Antibody side chains at the surface of a zinc finger protein

The surface that this antibody Fv covered on its target, a zinc finger protein, consisted mostly of loops. Prolines, an arginine and a leucine lay in the middle of the sequence, and residues from the N terminus and a helical stretch near the C terminus completed the site.

Target sequence: MSGIVVVYELDRPAAAHTSPPGPSGAERLPRRVHAVPTAPGRPDAAGPRTLCGKDTFAMEPARWTPSEHAGAPWYPAEYASVVCPECDAVMEV

Starting design: VH: QVQLQESGPGLVKPSETLSLTCTVSGFSVSRSDWHWVRQAPGKGLEWLGVIFSYGSTNYNTPFTSRLTISVDTSKNQFSLKLSSVTAADTAVYYCARNHQYALDHWGQGTLVTVSS VL: EIVLTQSPDFQSVTPKEKVTITCRASQSPFKILHWYQQKPDQSPKLLIKHAKNLQSGIPSRFSGSGSGTDFTLTINSLEAEDAATYYCQQFVNMTLTFGQGTKLEIK

Folding the sequences together gives this model.
Amino acid sequence: MSGIVVVYELDRPAAAHTSPPGPSGAERLPRRVHAVPTAPGRPDAAGPRTLCGKDTFAMEPARWTPSEHAGAPWYPAEYASVVCPECDAVMEV
Amino acid sequence: QVQLQESGPGLVKPSETLSLTCTVSGFSVSRSDWHWVRQAPGKGLEWLGVIFSYGSTNYNTPFTSRLTISVDTSKNQFSLKLSSVTAADTAVYYCARNHQYALDHWGQGTLVTVSS
Amino acid sequence: EIVLTQSPDFQSVTPKEKVTITCRASQSPFKILHWYQQKPDQSPKLLIKHAKNLQSGIPSRFSGSGSGTDFTLTINSLEAEDAATYYCQQFVNMTLTFGQGTKLEIK
């Protein structure tokens, strides 16, 4: 559990002025959910690469953490349909 | 199709700087992360460091004061400099490509001997 | 730093036998553990990625398993060409480590 954080690929770029609400009223929604090892020396920060190898630079850190939800999936249940299959395969126990 | 080739001097004097270049063909050096790994004669594999596609580096702790890894995108190469070498730095040096946390392509290796 | 400890260090084996090599991590790399084969005077070759994913061109007699901190490379029906040194590897914290290696010889 420790050493992993969750990041989102969002469905549109971060727009400074126009972020229309999504179906639930959110500005932007996750298009894909990835697992990321934490940065060296930063246990609360995403490292530079997802488990599937994508660059995390443009991804949004989740406030949800796997270590705080032992026994649950490594991702928020509401985003199960957009979980990265490669990250999920690596996180599988 | 992806090929990596180490090049540089095979003999380096103590206290000098070991300098190697890895030439990448069949793949853009700017599109991946790249590692240097070495192997002393009869010993296991030792990781030296990585350069990420965005330019940052991370070095194995014993080498942080002596090691520099850099990229030259115009030549599709990345390089190693290891300063203040001793006989303990005698090894075969490998360059390798990172893919999904594994090293999926390796150069053939080049022996560097540190000797007077 | 995640320390990887392999067992055994050395094994002399008969062709056609099943060989098992273990890799134990000091803390979990999840499943981000990889296996390499290195024959004498050659570069290492990636065999298995992410604990169990056999790489293209690698014979099906090789398999990997494990999770948590304990991982296994299995060679079913060993062949003479499998004489080599085998390494496990992880890179989870952007700090890469190898196991110390397991040398297999053919009797």
């Amino acid at each position: 559990m420790s050493g992993i954080v969750v990041v989102y690929e969002l469905d549109r770029p971060a727009a400074a002025h126009t972020s229309p609400p999504g179906p639930s009223g959110a500005e932007r929604l996750p298009r894909r959910v990835h697992a990321v090892p934490t940065a060296p020396g930063r246990p609360d920060a995403a490292g530079p690469r997802t488990l599937c190898g994508k660059d995390t630079f443009a991804m949004e850190p989740a406030r949800w953490t796997p270590s705080e939800h032992a026994g649950a999936p490594w991702y928020p249940a509401e985003y199960a349909s957009v979980v990265c299959p490669e990250c999920d395969a690596v996180m599988e126990v | 199709q992806v090929q990596l080739q180490e090049s540089g001097p095979g003999l380096v004097k103590p206290s000098e700087t070991l300098s190697l270049t890895c030439t990448v063909s069949g793949f853009s050096v700017s599109r991946s992360d790249w590692h240097w790994v070495r192997q002393a004669p009869g010993k296991g594999l030792e990781w030296l460091g990585v350069i990420f596609s965005y330019g940052s580096t991370n070095y194995n702790t014993p080498f942080t004061s002596r090691l520099t890894i850099s990229v030259d995108t115009s030549k599709n190469q990345f390089s190693l400099k290891l300063s203040s070498v001793t006989a303990a730095d005698t090894a075969v040096y490998y360059c390798a490509r990172n893919h999904q946390y594994a090293l999926d392509h390796w150069g053939q290796g080049t022996l560097v001997t540190v000797s007077s | 730093e995640i320390v990887l400890t392999q067992s055994p260090d050395f094994q002399s084996v008969t062709p056609k036998e099943k060989v098992t090599i273990t890799c134990r991590a000091s803390q979990s790399p999840f499943k981000i553990l990889h296996w390499y084969q290195q024959k004498p005077d050659q570069s290492p070759k990636l065999l298995i990625k992410h604990a169990k994913n056999l790489q293209s061109g690698i014979p099906s007699r090789f398999s990997g398993s494990g999770s948590g901190t304990d991982f296994t490379l299995t060679i079913n029906s060993l062949e003479a060409e499998d004489a080599a040194t085998y390494y496990c590897q992880q890179f989870v914290n952007m700090t890469l480590t190898f196991g110390q290696g397991t040398k297999l010889e053919i009797k």

No affinity was measured, and all structures and outcomes described here are computed predictions. Binder residues are marked VH or VL, and unmarked residues belong to the target. Numbering runs sequentially along each chain and follows no antibody scheme.

In the starting model, VH Asp33, VH Ser53 and VH Tyr101 gathered around Arg49, while VL reached both ends of the target chain. Each trial mutated the parent, meaning the best design so far, which was kept unless a replacement is stated.

1. VL Met94Gly was predicted to impair binding. In CDR-L3, the methionine had rested against Pro40 and Pro48, whereas the glycine variant could not be placed reliably on the target. Glycine offers no side chain to these rings and makes a loop more flexible, and either change may have contributed.

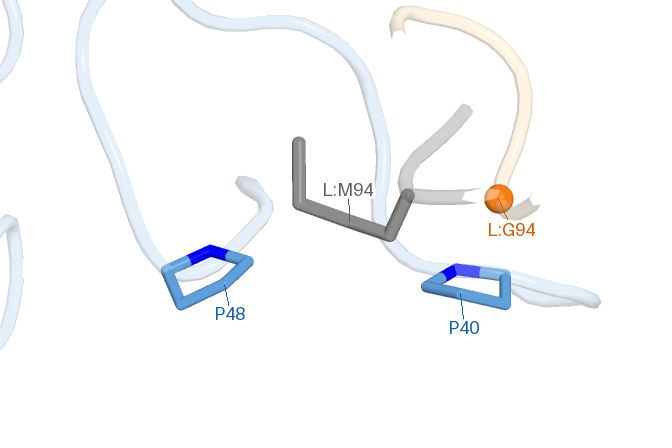
VL Met94Gly is overlaid on the parent's pose near Pro40 and Pro48, with the old side chain in gray, the new residue in orange and target residues in blue. The close-ups each come from a single predicted structure, whose polar contacts are dashed; only those that persist from model to model count as bonds in the text.

2. With VL Phe30Met, predicted affinity fell. The CDR-L1 phenylalanine had lain against Met1 and Ile4, and no dependable pose emerged for its replacement. Methionine is also hydrophobic, so this patch may prefer the breadth and rigidity of a ring.

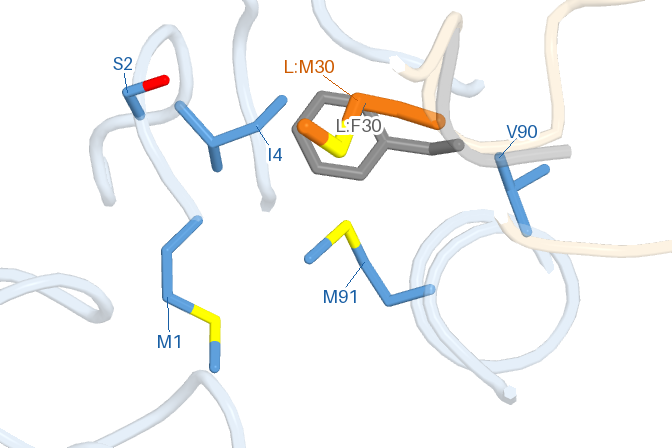
VL Phe30Met is overlaid on the parent's pose beside Met1, Ile4, Val90 and Met91.

3. The predicted effect of VH Asp33Ser was negative. The aspartate, in CDR-H1, had formed a salt bridge with Arg49. The variant's placement was uncertain, but a neutral serine cannot balance the arginine's charge, which probably accounts for the decline.

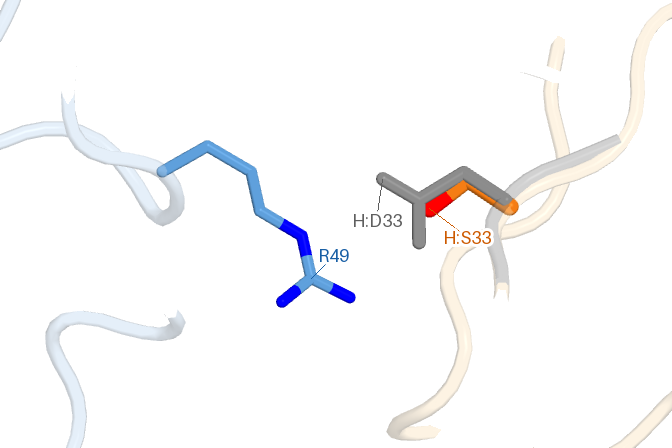
VH Asp33Ser is shown with Arg49, superimposed on the parent's pose.

4. VH Tyr54Asn greatly improved the modelled interface, and the variant became the parent. The CDR-H2 tyrosine had packed against Pro48, which asparagine only grazed. Across the interface, VL Phe30 gained contact with Met91, and VL Lys31 formed a backbone-to-backbone hydrogen bond with Val90 while losing its packing against Val93. Removing the bulky ring may have let the whole Fv settle better, since the local contact alone does not explain the gain.

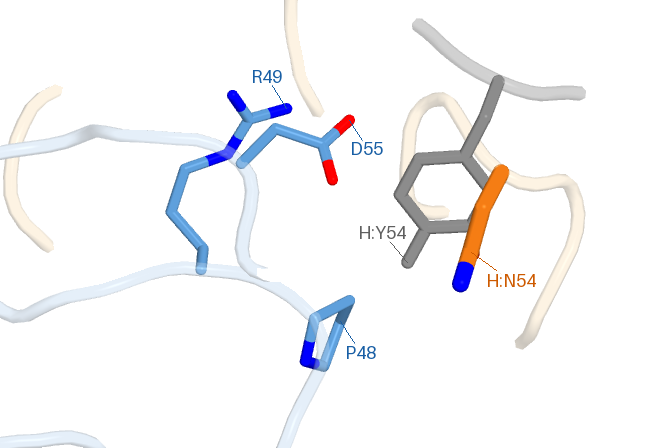
VH Tyr54Asn appears beside Pro48, Arg49 and Asp55.

5. VL Ile32Leu was predicted to be damaging. Isoleucine in CDR-L1 had touched Leu51 and Val90, but leucine kept only Val90. Although VH Tyr101 gained contact with Thr50, Val90 lost both its hydrogen bond to VL Lys31 and its packing with VL His50. Moving the side-chain branch outward apparently disturbed the neighbors.

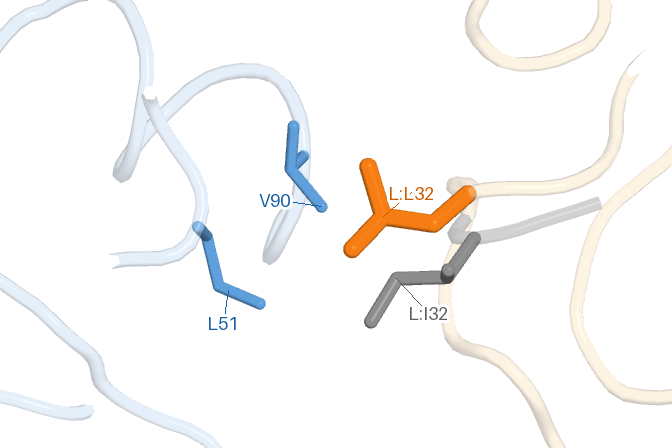
VL Ile32Leu is drawn with Leu51 and Val90.

6. Predicted affinity rose with VL Ile32Val, which was carried forward. Valine made only glancing contact with Leu51 and Val90, where isoleucine had packed against both, so added contact was not the explanation. Valine keeps the beta branch that leucine lacks, and its smaller size may have eased crowding.

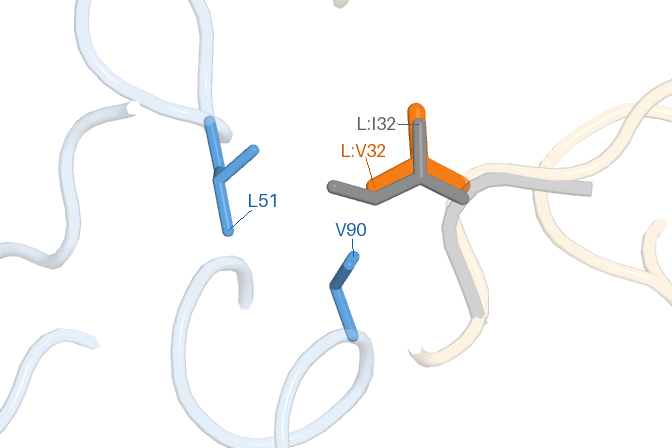
VL Ile32Val is shown beside Leu51 and Val90.

7. After VL Lys31Val, the modelled interface deteriorated sharply. This CDR-L1 lysine had packed against Val90 and shared a backbone hydrogen bond with it, while the variant had no trustworthy pose. Valine has the same backbone groups, but its short, branched side chain may have shifted the loop or failed to replace lysine's long aliphatic stem.

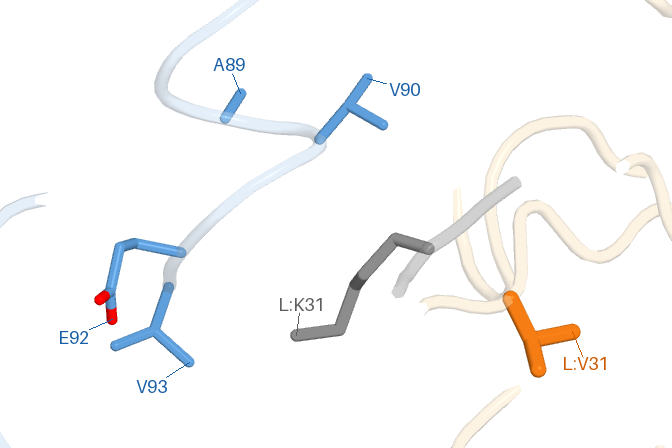
VL Lys31Val is laid onto the parent's pose near Ala89, Val90, Glu92 and Val93.

8. VH Gln100Ser had a negative predicted effect. From CDR-H3, glutamine had packed against Cys52 and hydrogen-bonded to both its backbone and Glu86. Serine retained only the bond to the Cys52 backbone, presumably because it was too short to span the loop and the helix.

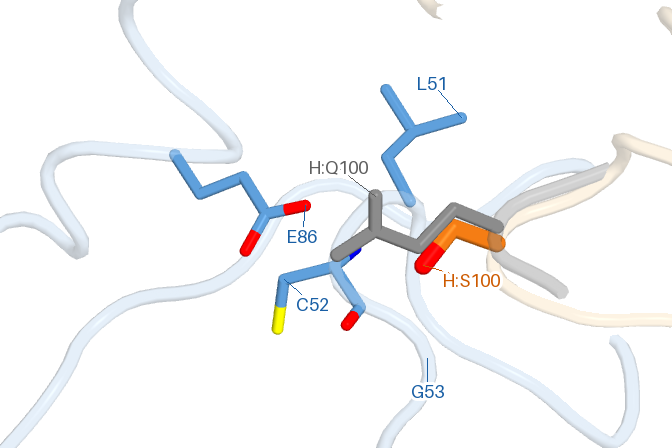
VH Gln100Ser appears with Leu51, Cys52, Gly53 and Glu86.

9. VH Asp33Trp was predicted to impair binding severely. The mutation removed the carboxylate that had paired with Arg49, and the new contacts could not be modelled with confidence. Serine had also removed the charge, so the larger penalty here suggests an added cost from bulk.

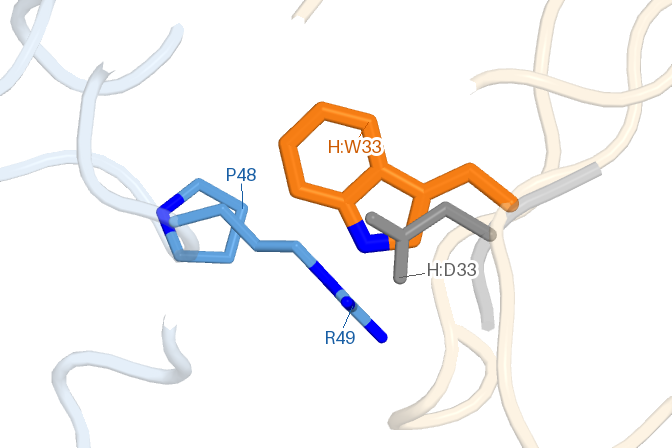
VH Asp33Trp is drawn next to Arg49.

10. With VH Phe52Gly, predicted affinity fell steeply. The CDR-H2 ring had covered Pro48 and Arg49, and without it no convincing arrangement was found. Aromatic faces suit both proline rings and arginine side chains, and glycine probably left a gap beside them.

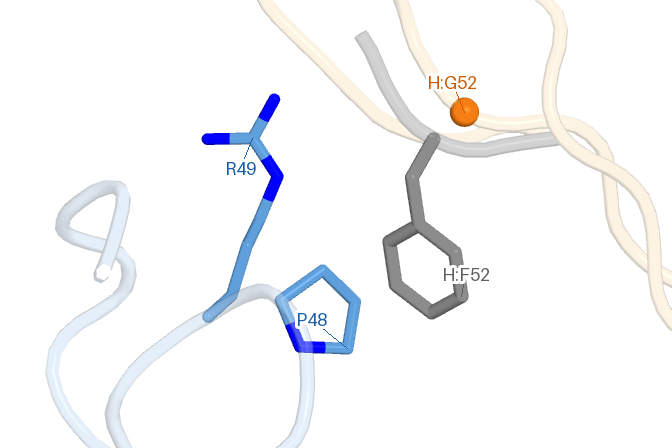
VH Phe52Gly is shown with Pro48 and Arg49.

11. VH Tyr101Leu was predicted to be highly damaging. The CDR-H3 tyrosine had contacted Pro37, Arg49 and Leu51 and hydrogen-bonded to the Arg49 backbone. The variant's pose was unresolved, but leucine has neither a broad ring nor a hydroxyl, so it likely could not reproduce these interactions.

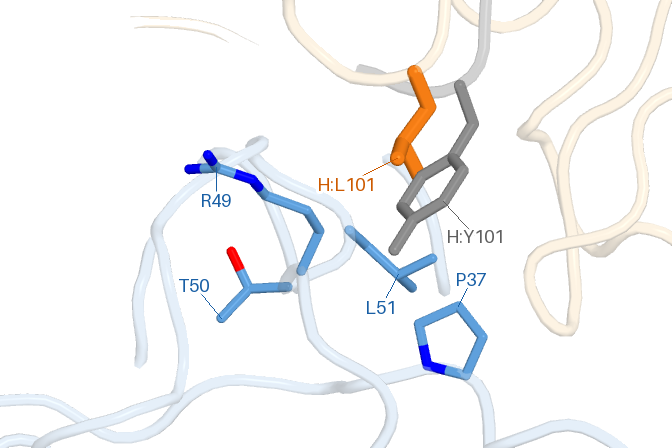
VH Tyr101Leu appears among Pro37, Arg49, Thr50 and Leu51.

12. The modelled interface deteriorated with VL His50Thr. Histidine in CDR-L2 had leaned on Val90, which threonine scarcely reached. The shorter side chain seems to have left this hydrophobic part of the helix less well covered.

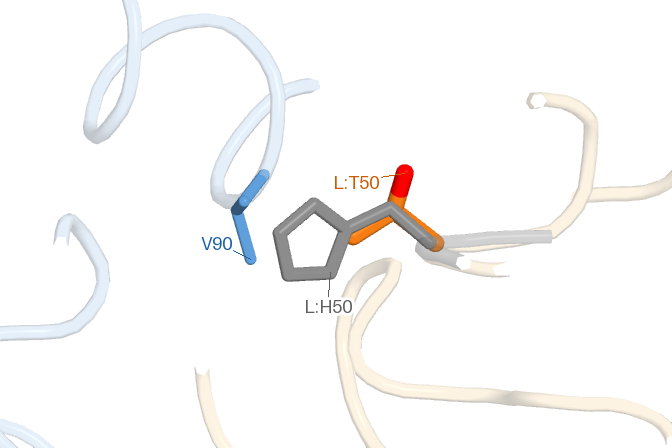
VL His50Thr is drawn beside Val90.

13. For VH Tyr101Met, the predicted effect was strongly negative. No reliable pose replaced the tyrosine's packing against Pro37, Arg49 and Leu51 or its bond to the Arg49 backbone. Together with the leucine result, this suggests that hydrophobicity alone was insufficient, even in a flexible side chain.

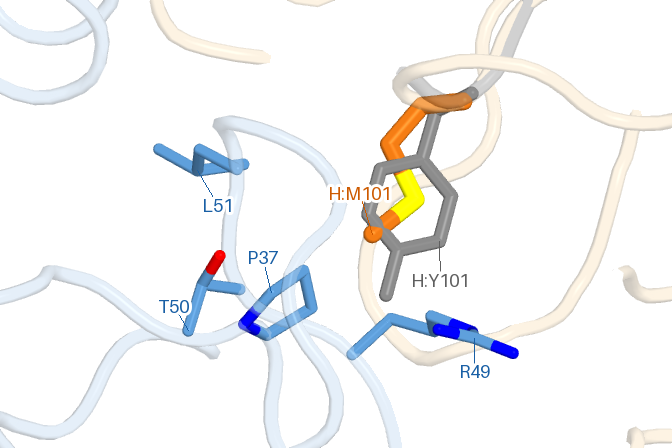
VH Tyr101Met is shown with Pro37, Arg49, Thr50 and Leu51.

14. VH Gln100Lys was predicted to be tolerated, with no clear change, and the parent kept glutamine. Lysine gave up the hydrogen bond to the Cys52 backbone, but packed against Cys52 and Glu86 and formed a salt bridge with the latter. The charge pair may have offset the lost bond.

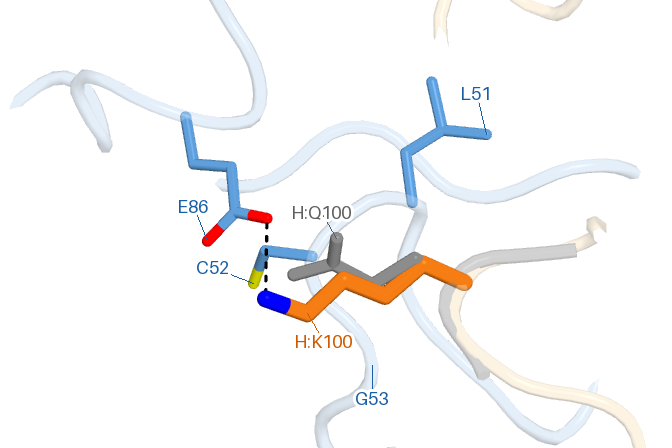
VH Gln100Lys is drawn near Leu51, Cys52, Gly53 and Glu86.

15. Predicted affinity held about steady with VH Asn58Ile, which was not carried forward. Both side chains at this CDR-H2 position lay against Pro40, and making the contact more hydrophobic brought no evident benefit.

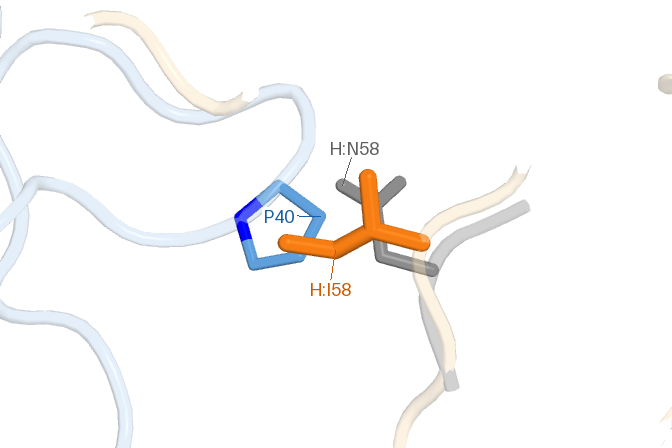
VH Asn58Ile appears beside Pro40.

16. VL Met94Glu was predicted to be advantageous and was retained. In the parent, methionine had contacted Pro37, Ala39, Pro40 and Gly47. Glutamate kept only Pro40 from that set but added a hydrogen bond to the Gly41 backbone. Unlike glycine, it offered a stem for packing and a polar tip, which together may have outweighed methionine's broader contact.

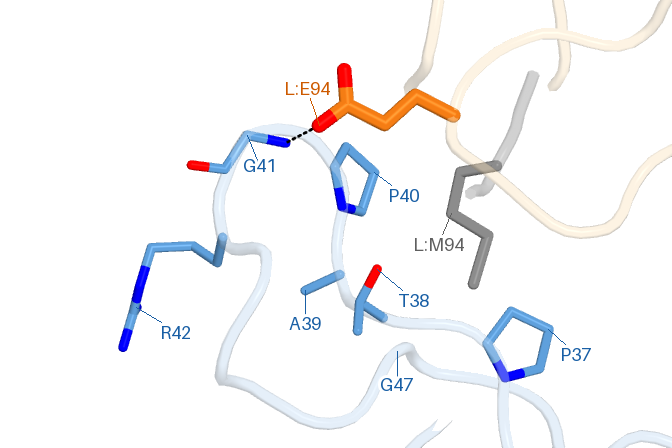
VL Met94Glu is shown with Pro37, Ala39, Pro40, Gly41 and Gly47.

The best design overall combined VH Tyr54Asn, VL Ile32Val and VL Met94Glu. Its predicted binding was far better than that of the starting design, although confidence in its modelled interface was moderate.

Final design: VH: QVQLQESGPGLVKPSETLSLTCTVSGFSVSRSDWHWVRQAPGKGLEWLGVIFSNGSTNYNTPFTSRLTISVDTSKNQFSLKLSSVTAADTAVYYCARNHQYALDHWGQGTLVTVSS VL: EIVLTQSPDFQSVTPKEKVTITCRASQSPFKVLHWYQQKPDQSPKLLIKHAKNLQSGIPSRFSGSGSGTDFTLTINSLEAEDAATYYCQQFVNETLTFGQGTKLEIK

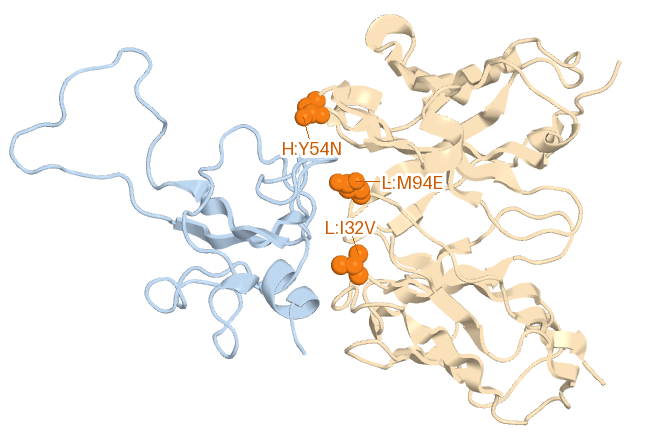
The final complex is shown with the target in pale blue, the binder in pale orange and the side chains that differ from the start as orange spheres.

Against this target, the predictions favor a binder that surrounds Arg49 and its neighbors. That means an acidic residue at VH 33, a phenylalanine at VH 52 against Pro48, and a tyrosine at VH 101 for both packing and hydrogen bonding. VH Ser53 also bonded to Arg49 but was never varied. VH 100 appears to need a long polar side chain, glutamine or lysine, that reaches both Cys52 and Glu86.

In VL, the predictions favor an aromatic ring at position 30 against Met1, Ile4 and Met91, with VL Lys31 and VL His50 covering Val90 and a glutamate at VL 94 reaching the Gly41 backbone. Smaller residues suit VH 54 and VL 32, where asparagine and valine were preferred despite making little contact. The changes to avoid are tyrosine at VH 54, leucine at VL 32, loss of the charge at VH 33, non-aromatic replacements at VH 52, VH 101 or VL 30, and shortening of the side chains that reach Val90, Glu86 or Pro40.